# Shaping a minibinder for a DUF3806 protein

The target is a DUF3806 domain-containing protein from Hymenobacteraceae.

Target sequence: MAETKDKEAIQQLYNKVLPSLAERAYKHLTDVVALFDDFRLEKVVDTWTKDKNAASENEISLENGNVSQIGLQLQLLGFQRPGANAFDLYKDLVFKLEYSSYTVGPDRTITWLEKPYYYQWSNQELEDLAVQWTEEVIDDLTRQLQSLK

Starting binder sequence: SNVDPDGRIRVEYEYEDEDGEQEVELVFDSKAELRAFRHEFVVAYASGKPPVSEAEAQALMSALRTALAQ

Co-folded model of the target and the binder:
Amino acid sequence: MAETKDKEAIQQLYNKVLPSLAERAYKHLTDVVALFDDFRLEKVVDTWTKDKNAASENEISLENGNVSQIGLQLQLLGFQRPGANAFDLYKDLVFKLEYSSYTVGPDRTITWLEKPYYYQWSNQELEDLAVQWTEEVIDDLTRQLQSLK
Amino acid sequence: SNVDPDGRIRVEYEYEDEDGEQEVELVFDSKAELRAFRHEFVVAYASGKPPVSEAEAQALMSALRTALAQ
Repeated sequence: MAETKDKEAIQQLYNKVLPSLAERAYKHLTDVVALFDDFRLEKVVDTWTKDKNAASENEISLENGNVSQIGLQLQLLGFQRPGANAFDLYKDLVFKLEYSSYTVGPDRTITWLEKPYYYQWSNQELEDLAVQWTEEVIDDLTRQLQSLK
Repeated sequence: SNVDPDGRIRVEYEYEDEDGEQEVELVFDSKAELRAFRHEFVVAYASGKPPVSEAEAQALMSALRTALAQ
């Protein structure tokens, strides 16, 4: 039986799934983080875009169960290598919260997977997604390094 | 990089040293092995210390194979 989007489903994702993914991704990225002056890895909530099914008078928030997107945002700031130009890297992991399911991907247009609400992620599934997301960071770093010529 | 018919992955690259242009070919047993090598290679390259010679690349592959077996 499929569950629909509600406040508790979103809070489960935000308070349980996202922190586990962040921890796993960070463990894979410690050597990359060392290449930059600073980093931030944070949970994010889109409080600007209204859910089409939400009452228009309610403020967009986790508490109101009417957010359309949550996720992770990684910022790696100030690449450090002697003789190289500095650059930054930015990477999102996006959970699009639709009525009867949510999707996960690197941006709003690409879907890597789709899950029903209250789906119980296994440790292996969390690890596989974290690795896939880490590969996106390595791809971005590779592209930046190729452009330094 | 190319995937061989038996599922092994071949990657070739060139670098220049005091003897001229050198060519390296690496063969990986799996996508996981290639992914781990690429991660370490890119990080080392970003640090200014890429393991570009065949000997250096094979040493990194040997270390990664040991780590992946654990």

All structures and binding effects described here are computed, and none has been measured.

## The binder's first helix

Q: Step 1 mutates the binder's first helix with H39->S, V43->M and Y45->R. H39 hydrogen-bonds to target D31 and touches target I138, V43 rests against D31, and Y45 meets target L145 and makes a backbone hydrogen bond with target R81. What happens?

A: Predicted affinity is far lower, and the starting design stays. The variant has no reliable placement on the target. Serine may be too short to replace the histidine's contacts, but the three effects cannot be separated.

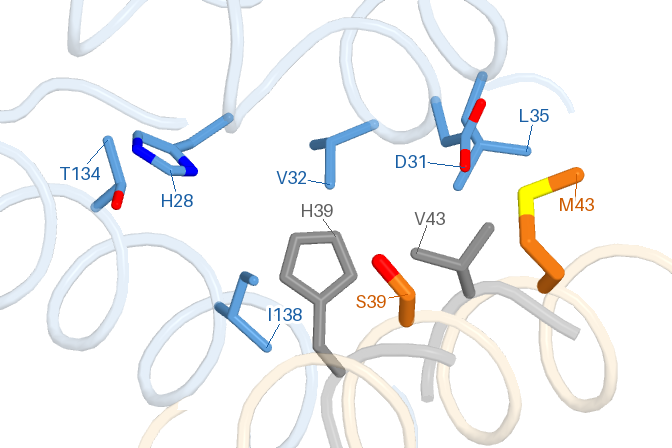
Binder H39->S and V43->M, with old side chains in gray and new ones in orange, near target D31, L35 and I138 in blue. Throughout, dashed lines are the polar contacts of just the one model drawn; some don't hold up in repeat predictions, and the text doesn't count them.

Q: Binder R38, also in the first helix, lies against target I138 and forms a salt bridge with target D139. What does R38->P do in step 2?

A: It is predicted to strengthen binding greatly, giving the best design so far. Proline only grazes I138, but binder H39 gains a hydrogen bond to the backbone of target H28, and binder M61 meets target T142 and Q146. Binder E40 no longer sits near the like-charged target D31, while binder R35 loses touch with target V131. Proline often bends helices, so the benefit may come from a shift in how the binder sits.

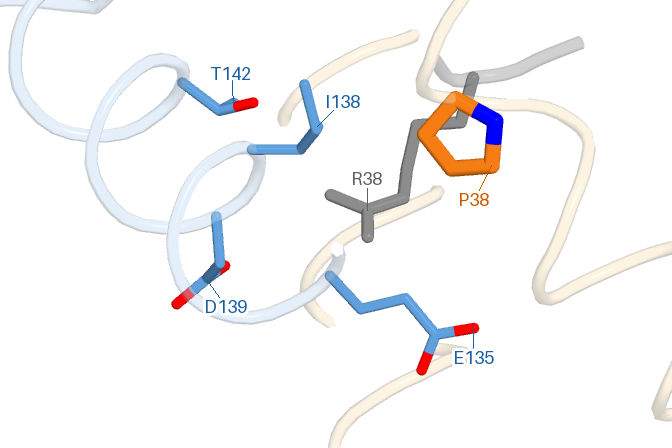
Binder R38->P beside target E135, I138 and D139.

## Both helices and the loop between them

Q: Step 3 tries V42->W, Q58->W, M61->N and R65->Y on the P38 design. Binder V42 contacts target I138 and L141. In the second helix, Q58 brushes target L145 and Q146, M61 meets target T142 and Q146, and R65 pairs with target D139. How does this fare?

A: The set is predicted to destabilize the complex severely and is dropped. No convincing bound structure emerges. Three large aromatic side chains may crowd the interface, while asparagine gives up methionine's nonpolar reach.

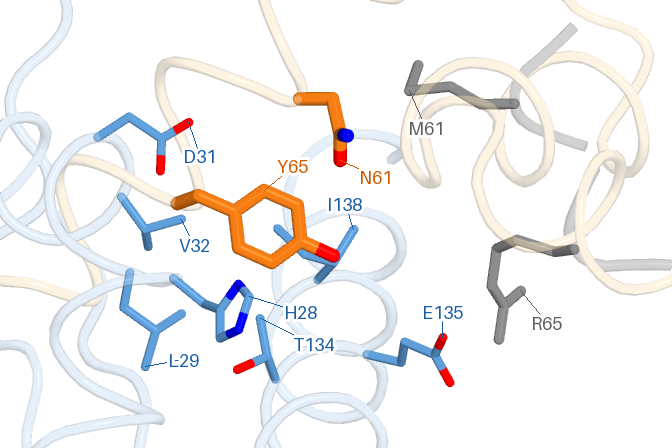
Binder R65->Y and M61->N overlaid on the earlier pose, with target H28, D31, E135 and I138.

Q: Step 4 combines R35->H, V42->E, V43->N and M61->Y. Binder R35 forms a salt bridge with target E135, V42 touches target I138 and L141, V43 target D31, and M61 target T142 and Q146. What is the result?

A: Predicted affinity is much lower, so the P38 design stands. The new contacts are uncertain. One plausible cost is the charged glutamate at position 42, facing two hydrophobic target side chains.

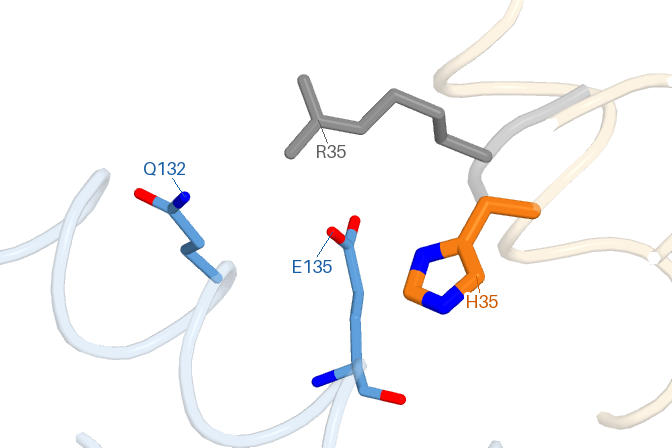
Binder R35->H overlaid on the earlier pose, near target Q132 and E135.

Q: Binder Y45, late in the first helix, leans on target L145. Step 5 removes only its hydroxyl group with Y45->F. What follows?

A: This small mutation is predicted to weaken binding sharply and is not kept. The binder loses its well-defined position. Phenylalanine should also suit a leucine, so the known contact does not explain the result.

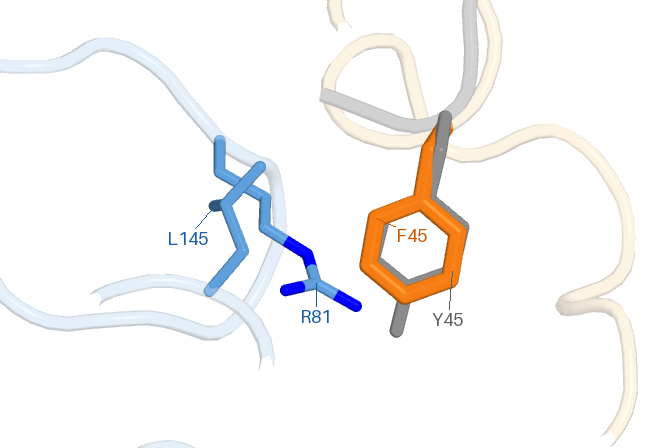
Binder Y45->F with target R81 and L145.

Q: Step 6 makes H39->K, E40->R, V43->I and R65->L. Binder H39 hydrogen-bonds to target H28 and D31, E40 has no lasting partner, and V43 touches D31. Binder R65 bridges to target D139 and lies along target T142 and R143. How does the complex respond?

A: The mutations are predicted to destabilize it greatly, and none is retained. With no dependable structure, the cause is a guess: lysine may suit the charge of D31 yet miss the histidine's hydrogen-bond geometry.

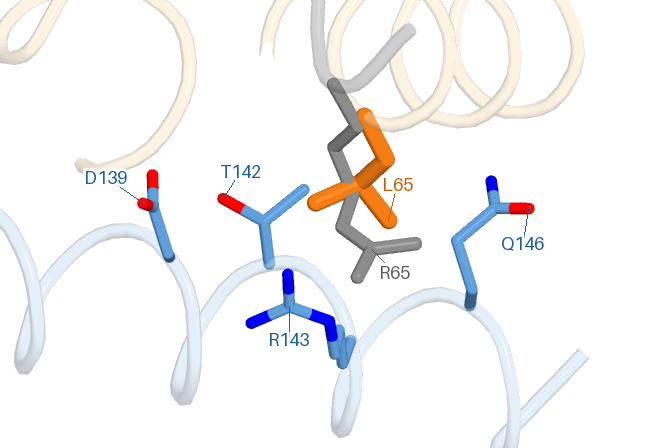
Binder R65->L near target D139, T142 and R143.

Q: Binder G48 sits in the loop after the first helix, in faint contact with target R81. What comes of G48->L in step 7?

A: Predicted affinity is far lower, and glycine stays. The variant finds no clear binding position. Glycine allows backbone angles that leucine disfavors, so the loop may need its flexibility or its small size.

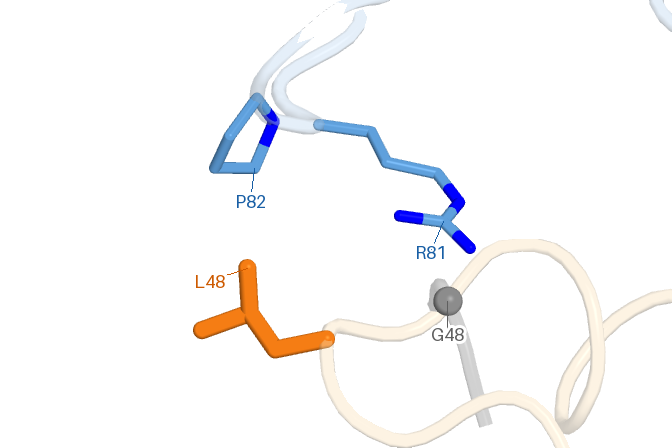
Binder G48->L beside target R81 and P82.

Q: Step 8 exchanges one positive residue for another with R65->K. The arginine pairs with target D139 and touches target T142 and the like-charged R143. What does the exchange do?

A: It is predicted to weaken binding greatly and is discarded. Lysine's contacts cannot be assigned with confidence. Positive charge alone seems insufficient here, and the fit along T142 and R143 may matter more.

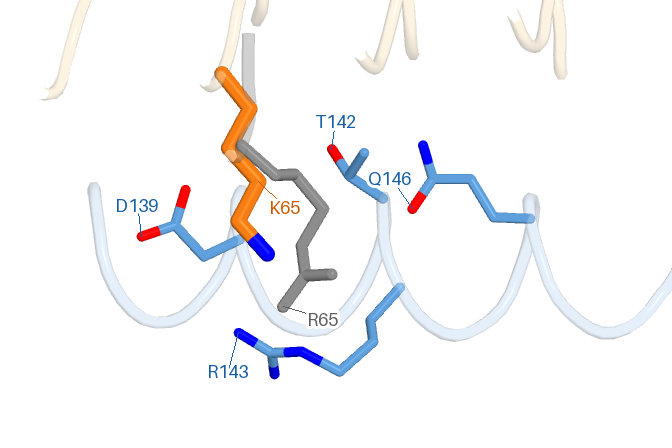
Binder R65->K with target D139, T142 and R143.

Q: Binder A46, in the first helix, nestles among target L35, F79 and L145. How does step 9, A46->M, turn out?

A: Methionine is predicted to destabilize the complex heavily, so alanine remains. No trustworthy bound arrangement is found. The hydrophobic chemistry matches, which suggests a problem of size: there may be room for little beyond a methyl group.

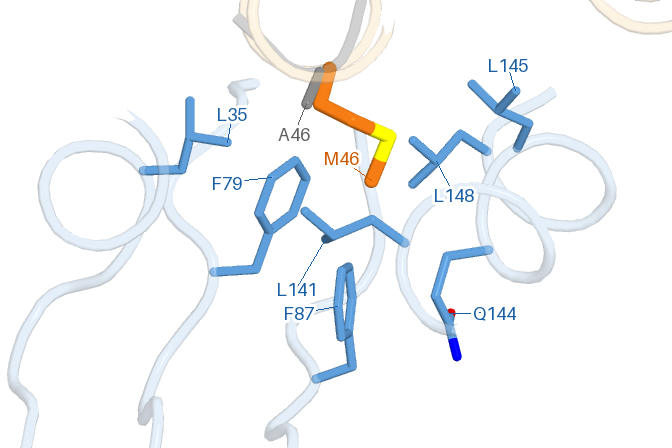
Binder A46->M among target L35, F79, L141 and L145.

Q: Step 10 brings R35->K, M61->F, S62->L and R65->L. Binder R35 and R65 form salt bridges with target E135 and D139 respectively, M61 touches target T142 and Q146, and S62 hydrogen-bonds to Q146. Where does this lead?

A: Predicted affinity is much lower, and the best design so far is unchanged. The docking is unresolved. Leucine cannot make the polar bonds of serine or arginine, which may contribute, though no single mutation can be blamed.

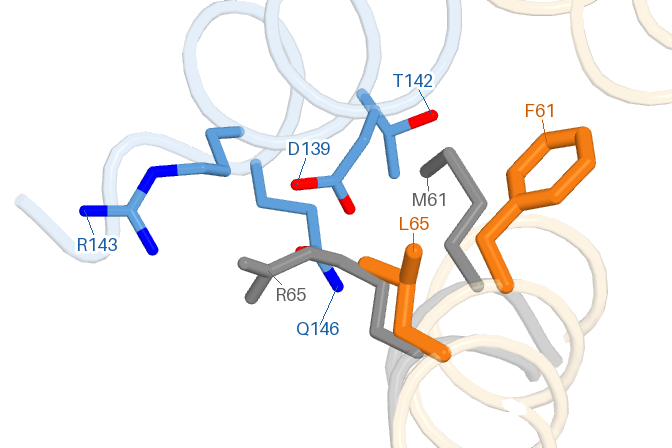
Binder R65->L and M61->F overlaid on the earlier pose, near target D139, T142 and Q146.

Q: Step 11 changes the first helix with R35->W, Y45->R, A46->L and S47->E. Binder R35 pairs with target E135, Y45 touches target L145, A46 fits against target L35, F79 and L145, and S47 skims L35. What is the effect?

A: Together they are predicted to weaken binding severely and are set aside. The bound geometry is unclear. Leucine may overfill the space at position 46, as methionine appears to.

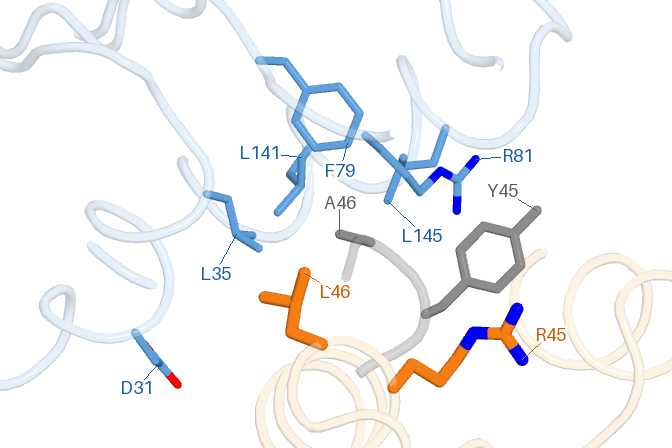
Binder A46->L and Y45->R overlaid on the earlier pose, with target L35, F79, R81 and L145.

## Around target D31, L145 and Q146

Q: Step 12 applies H39->R, Y45->W and S62->D. Binder H39 hydrogen-bonds to target H28 and D31, Y45 rests on target L145, and S62 hydrogen-bonds to target Q146. How do the replacements compare?

A: Predicted affinity is lower, and they are not kept. R39 retains the H28 bond and forms a salt bridge with D31, while W45 touches L145 and Q146 and makes a backbone hydrogen bond with target R81. However, D62 has no stable contact, and binder R35 loses its salt bridge to target E135. Binder A46 trades target L35 for L141, and binder M61 leaves target T142. These losses may outweigh the gains.

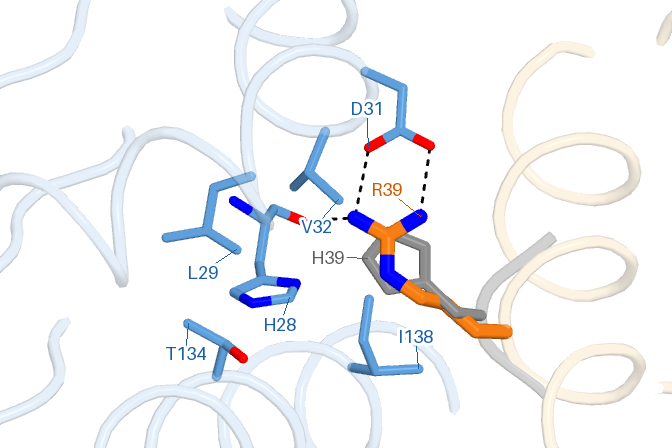
Binder H39->R near target H28, D31 and I138.

Q: Binder Q58, in the second helix, makes only glancing contact with target L145 and Q146. What does step 13, Q58->V, bring?

A: Valine is predicted to destabilize the complex greatly, so glutamine stays. The variant cannot be placed reliably. Such light contacts hardly explain the loss, though valine's branched side chain may suit the helix poorly.

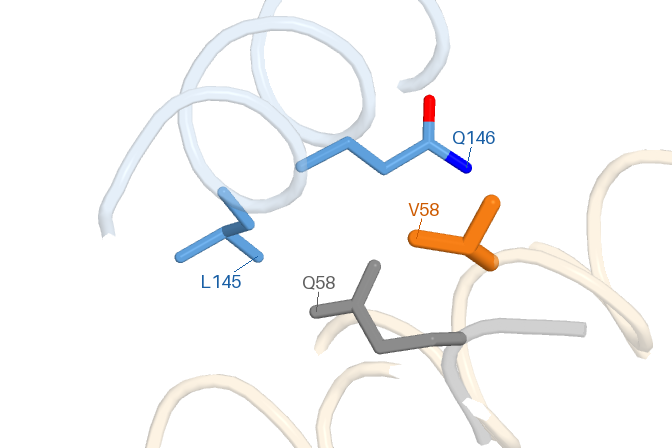
Binder Q58->V beside target L145 and Q146.

Q: Step 14 joins R35->I, Y45->R and A46->E. Binder R35 bridges to target E135, Y45 meets target L145, and A46 faces target L35, F79 and L145. What happens to binding?

A: The combination is predicted to weaken it sharply, leaving the P38 design in place. No credible interface is modelled. Burying a glutamate among hydrophobic residues is a likely cost, although the other mutations may add to it.

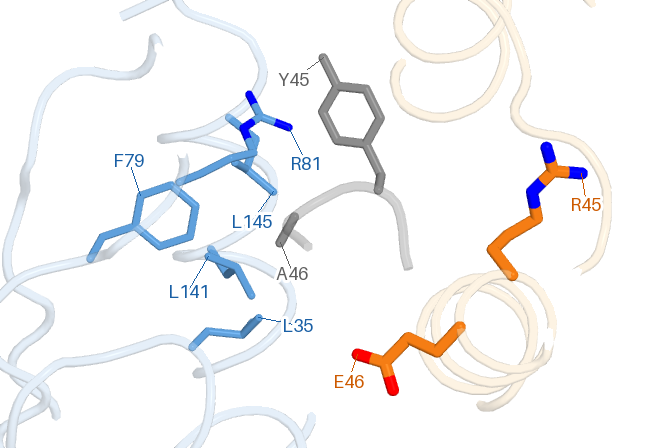
Binder A46->E and Y45->R overlaid on the earlier pose, near target L35, F79 and L145.

Q: Step 15 makes the single mutation S62->M in the second helix, where serine hydrogen-bonds to target Q146. How does methionine fare?

A: Predicted affinity is lower, and serine is retained. Methionine just brushes Q146 and the hydrogen bond is gone, suggesting that this polar contact is worth more than added nonpolar bulk.

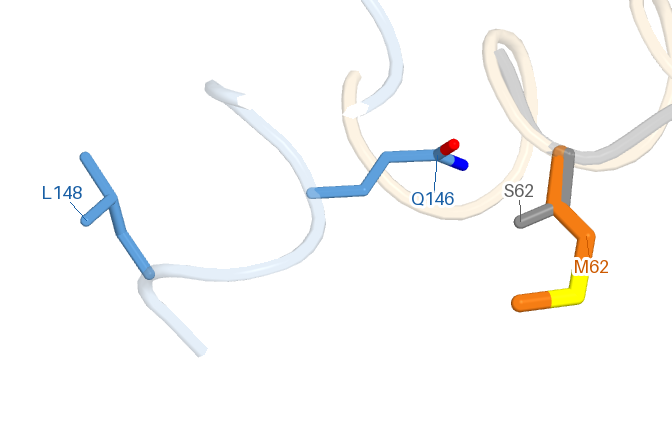
Binder S62->M with target Q146 and L148.

## Around target D139 and L35

Q: Step 16 combines I9->V, P38->R and R65->M. Binder I9 lies in a strand with no regular target contact, and P38 grazes target I138. Binder R65 pairs with target D139 and touches target T142 and R143. What is the outcome?

A: The set is predicted to strengthen binding and becomes the best design so far. R38 forms salt bridges with target E135 and D139 and presses against I138. M65 keeps the T142 and R143 contacts without placing a positive charge beside R143, and V9 stays off the interface. Binder R35 loses its salt bridge, and binder H39 its bond to target H28.

Removing R38 is favorable in step 2, so its value seems to depend on its surroundings. Perhaps one arginine near D139 serves better than two, but these mutations are not tested separately here.

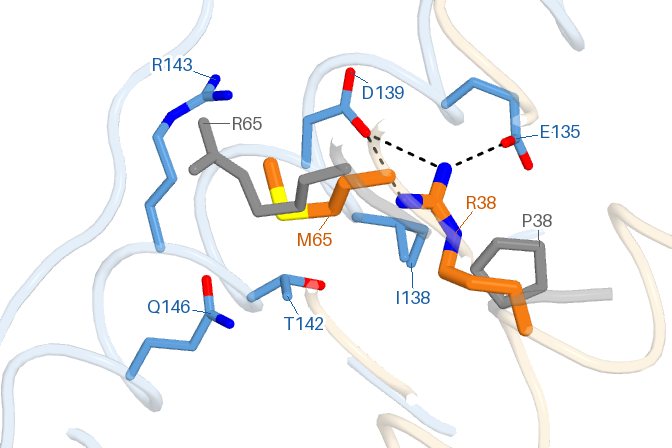
Binder R65->M and P38->R with target E135, D139, T142 and R143.

Q: On this new design, step 17 tries R35->L, A46->V and G48->Y. Binder R35 lies against target V131 and E135, A46 against target L35, F79 and L145, and G48 just reaches target R81. What results?

A: Predicted affinity is far lower, and the step 16 design stands. The binder has no settled position. Extra bulk at positions 46 and 48 is a plausible cause, in line with the single mutations at both sites.

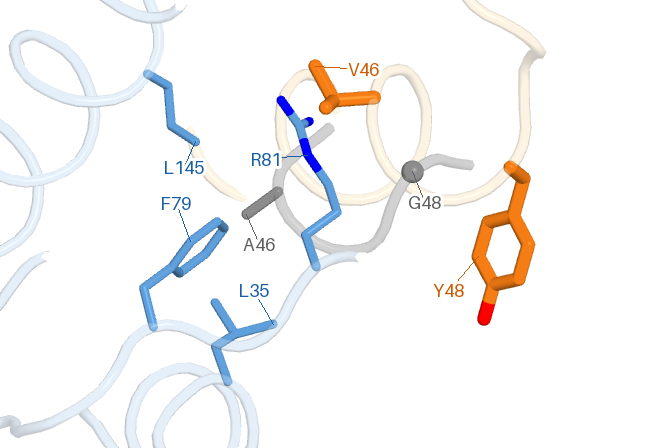
Binder A46->V and G48->Y overlaid on the earlier pose, near target L35, F79 and R81.

Q: Step 18 makes N2->H, D6->N, S47->K and P50->A. Binder N2, in a strand, and D6 and P50, in loops, have no persistent target contacts, while S47 lightly touches target L35 from the end of the first helix. What do these changes do?

A: They are predicted to stabilize the complex, and all four are kept. K47 now rests against L35, probably through the nonpolar stretch of its side chain, while the other three still make no lasting contact. The added packing may help, but so might effects on the binder's own fold.

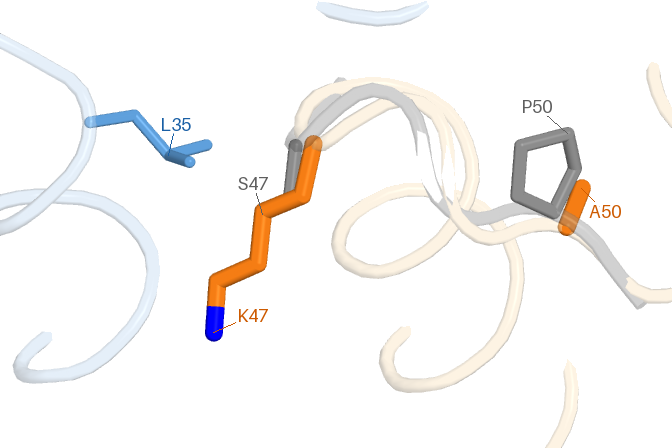
Binder S47->K and P50->A with target L35.

## The whole interface

The best design overall comes from step 18, with a confidently modelled interface and a predicted affinity far higher than at the start. It carries N2->H, D6->N, I9->V, S47->K, P50->A and R65->M, with position 38 back to arginine.

Final binder sequence: SHVDPNGRVRVEYEYEDEDGEQEVELVFDSKAELRAFRHEFVVAYAKGKAPVSEAEAQALMSALMTALAQ

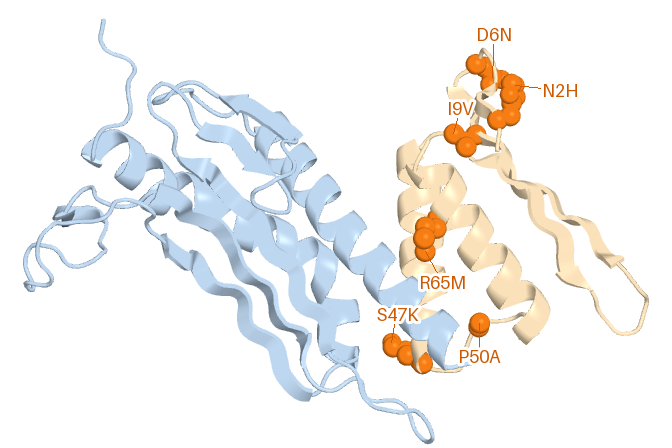
The final complex, with the target in pale blue, the binder in pale orange and side chains that differ from the start as orange spheres.

The predictions favor a first helix that matches both the acidic and the hydrophobic parts of the target. Binder R38 pairs with target E135 and D139, R35 lies against target V131 and E135, and H39 hydrogen-bonds to target D31, which binder V43 also touches. On the hydrophobic side, binder V42 covers target I138 and L141, tyrosine at 45 meets target L145, and a small alanine at 46 fits against target L35, F79 and L145. Lysine at 47 reaches L35, and glycine is favored at 48.

On the second helix, the predictions favor polar Q58 and S62 beside target Q146, with flexible methionines at 61 and 65 along target T142. The support for M65 comes only from designs that also have R38 and V9.

They disfavor bulk at binder positions 46 and 48 and loss of the hydrogen bond at 62. Acidic residues facing the hydrophobic patch also look risky, though that evidence comes from combined mutations. Even Y45->F and R65->K are each predicted to weaken binding greatly, so a chemically similar side chain should not be assumed safe against this target.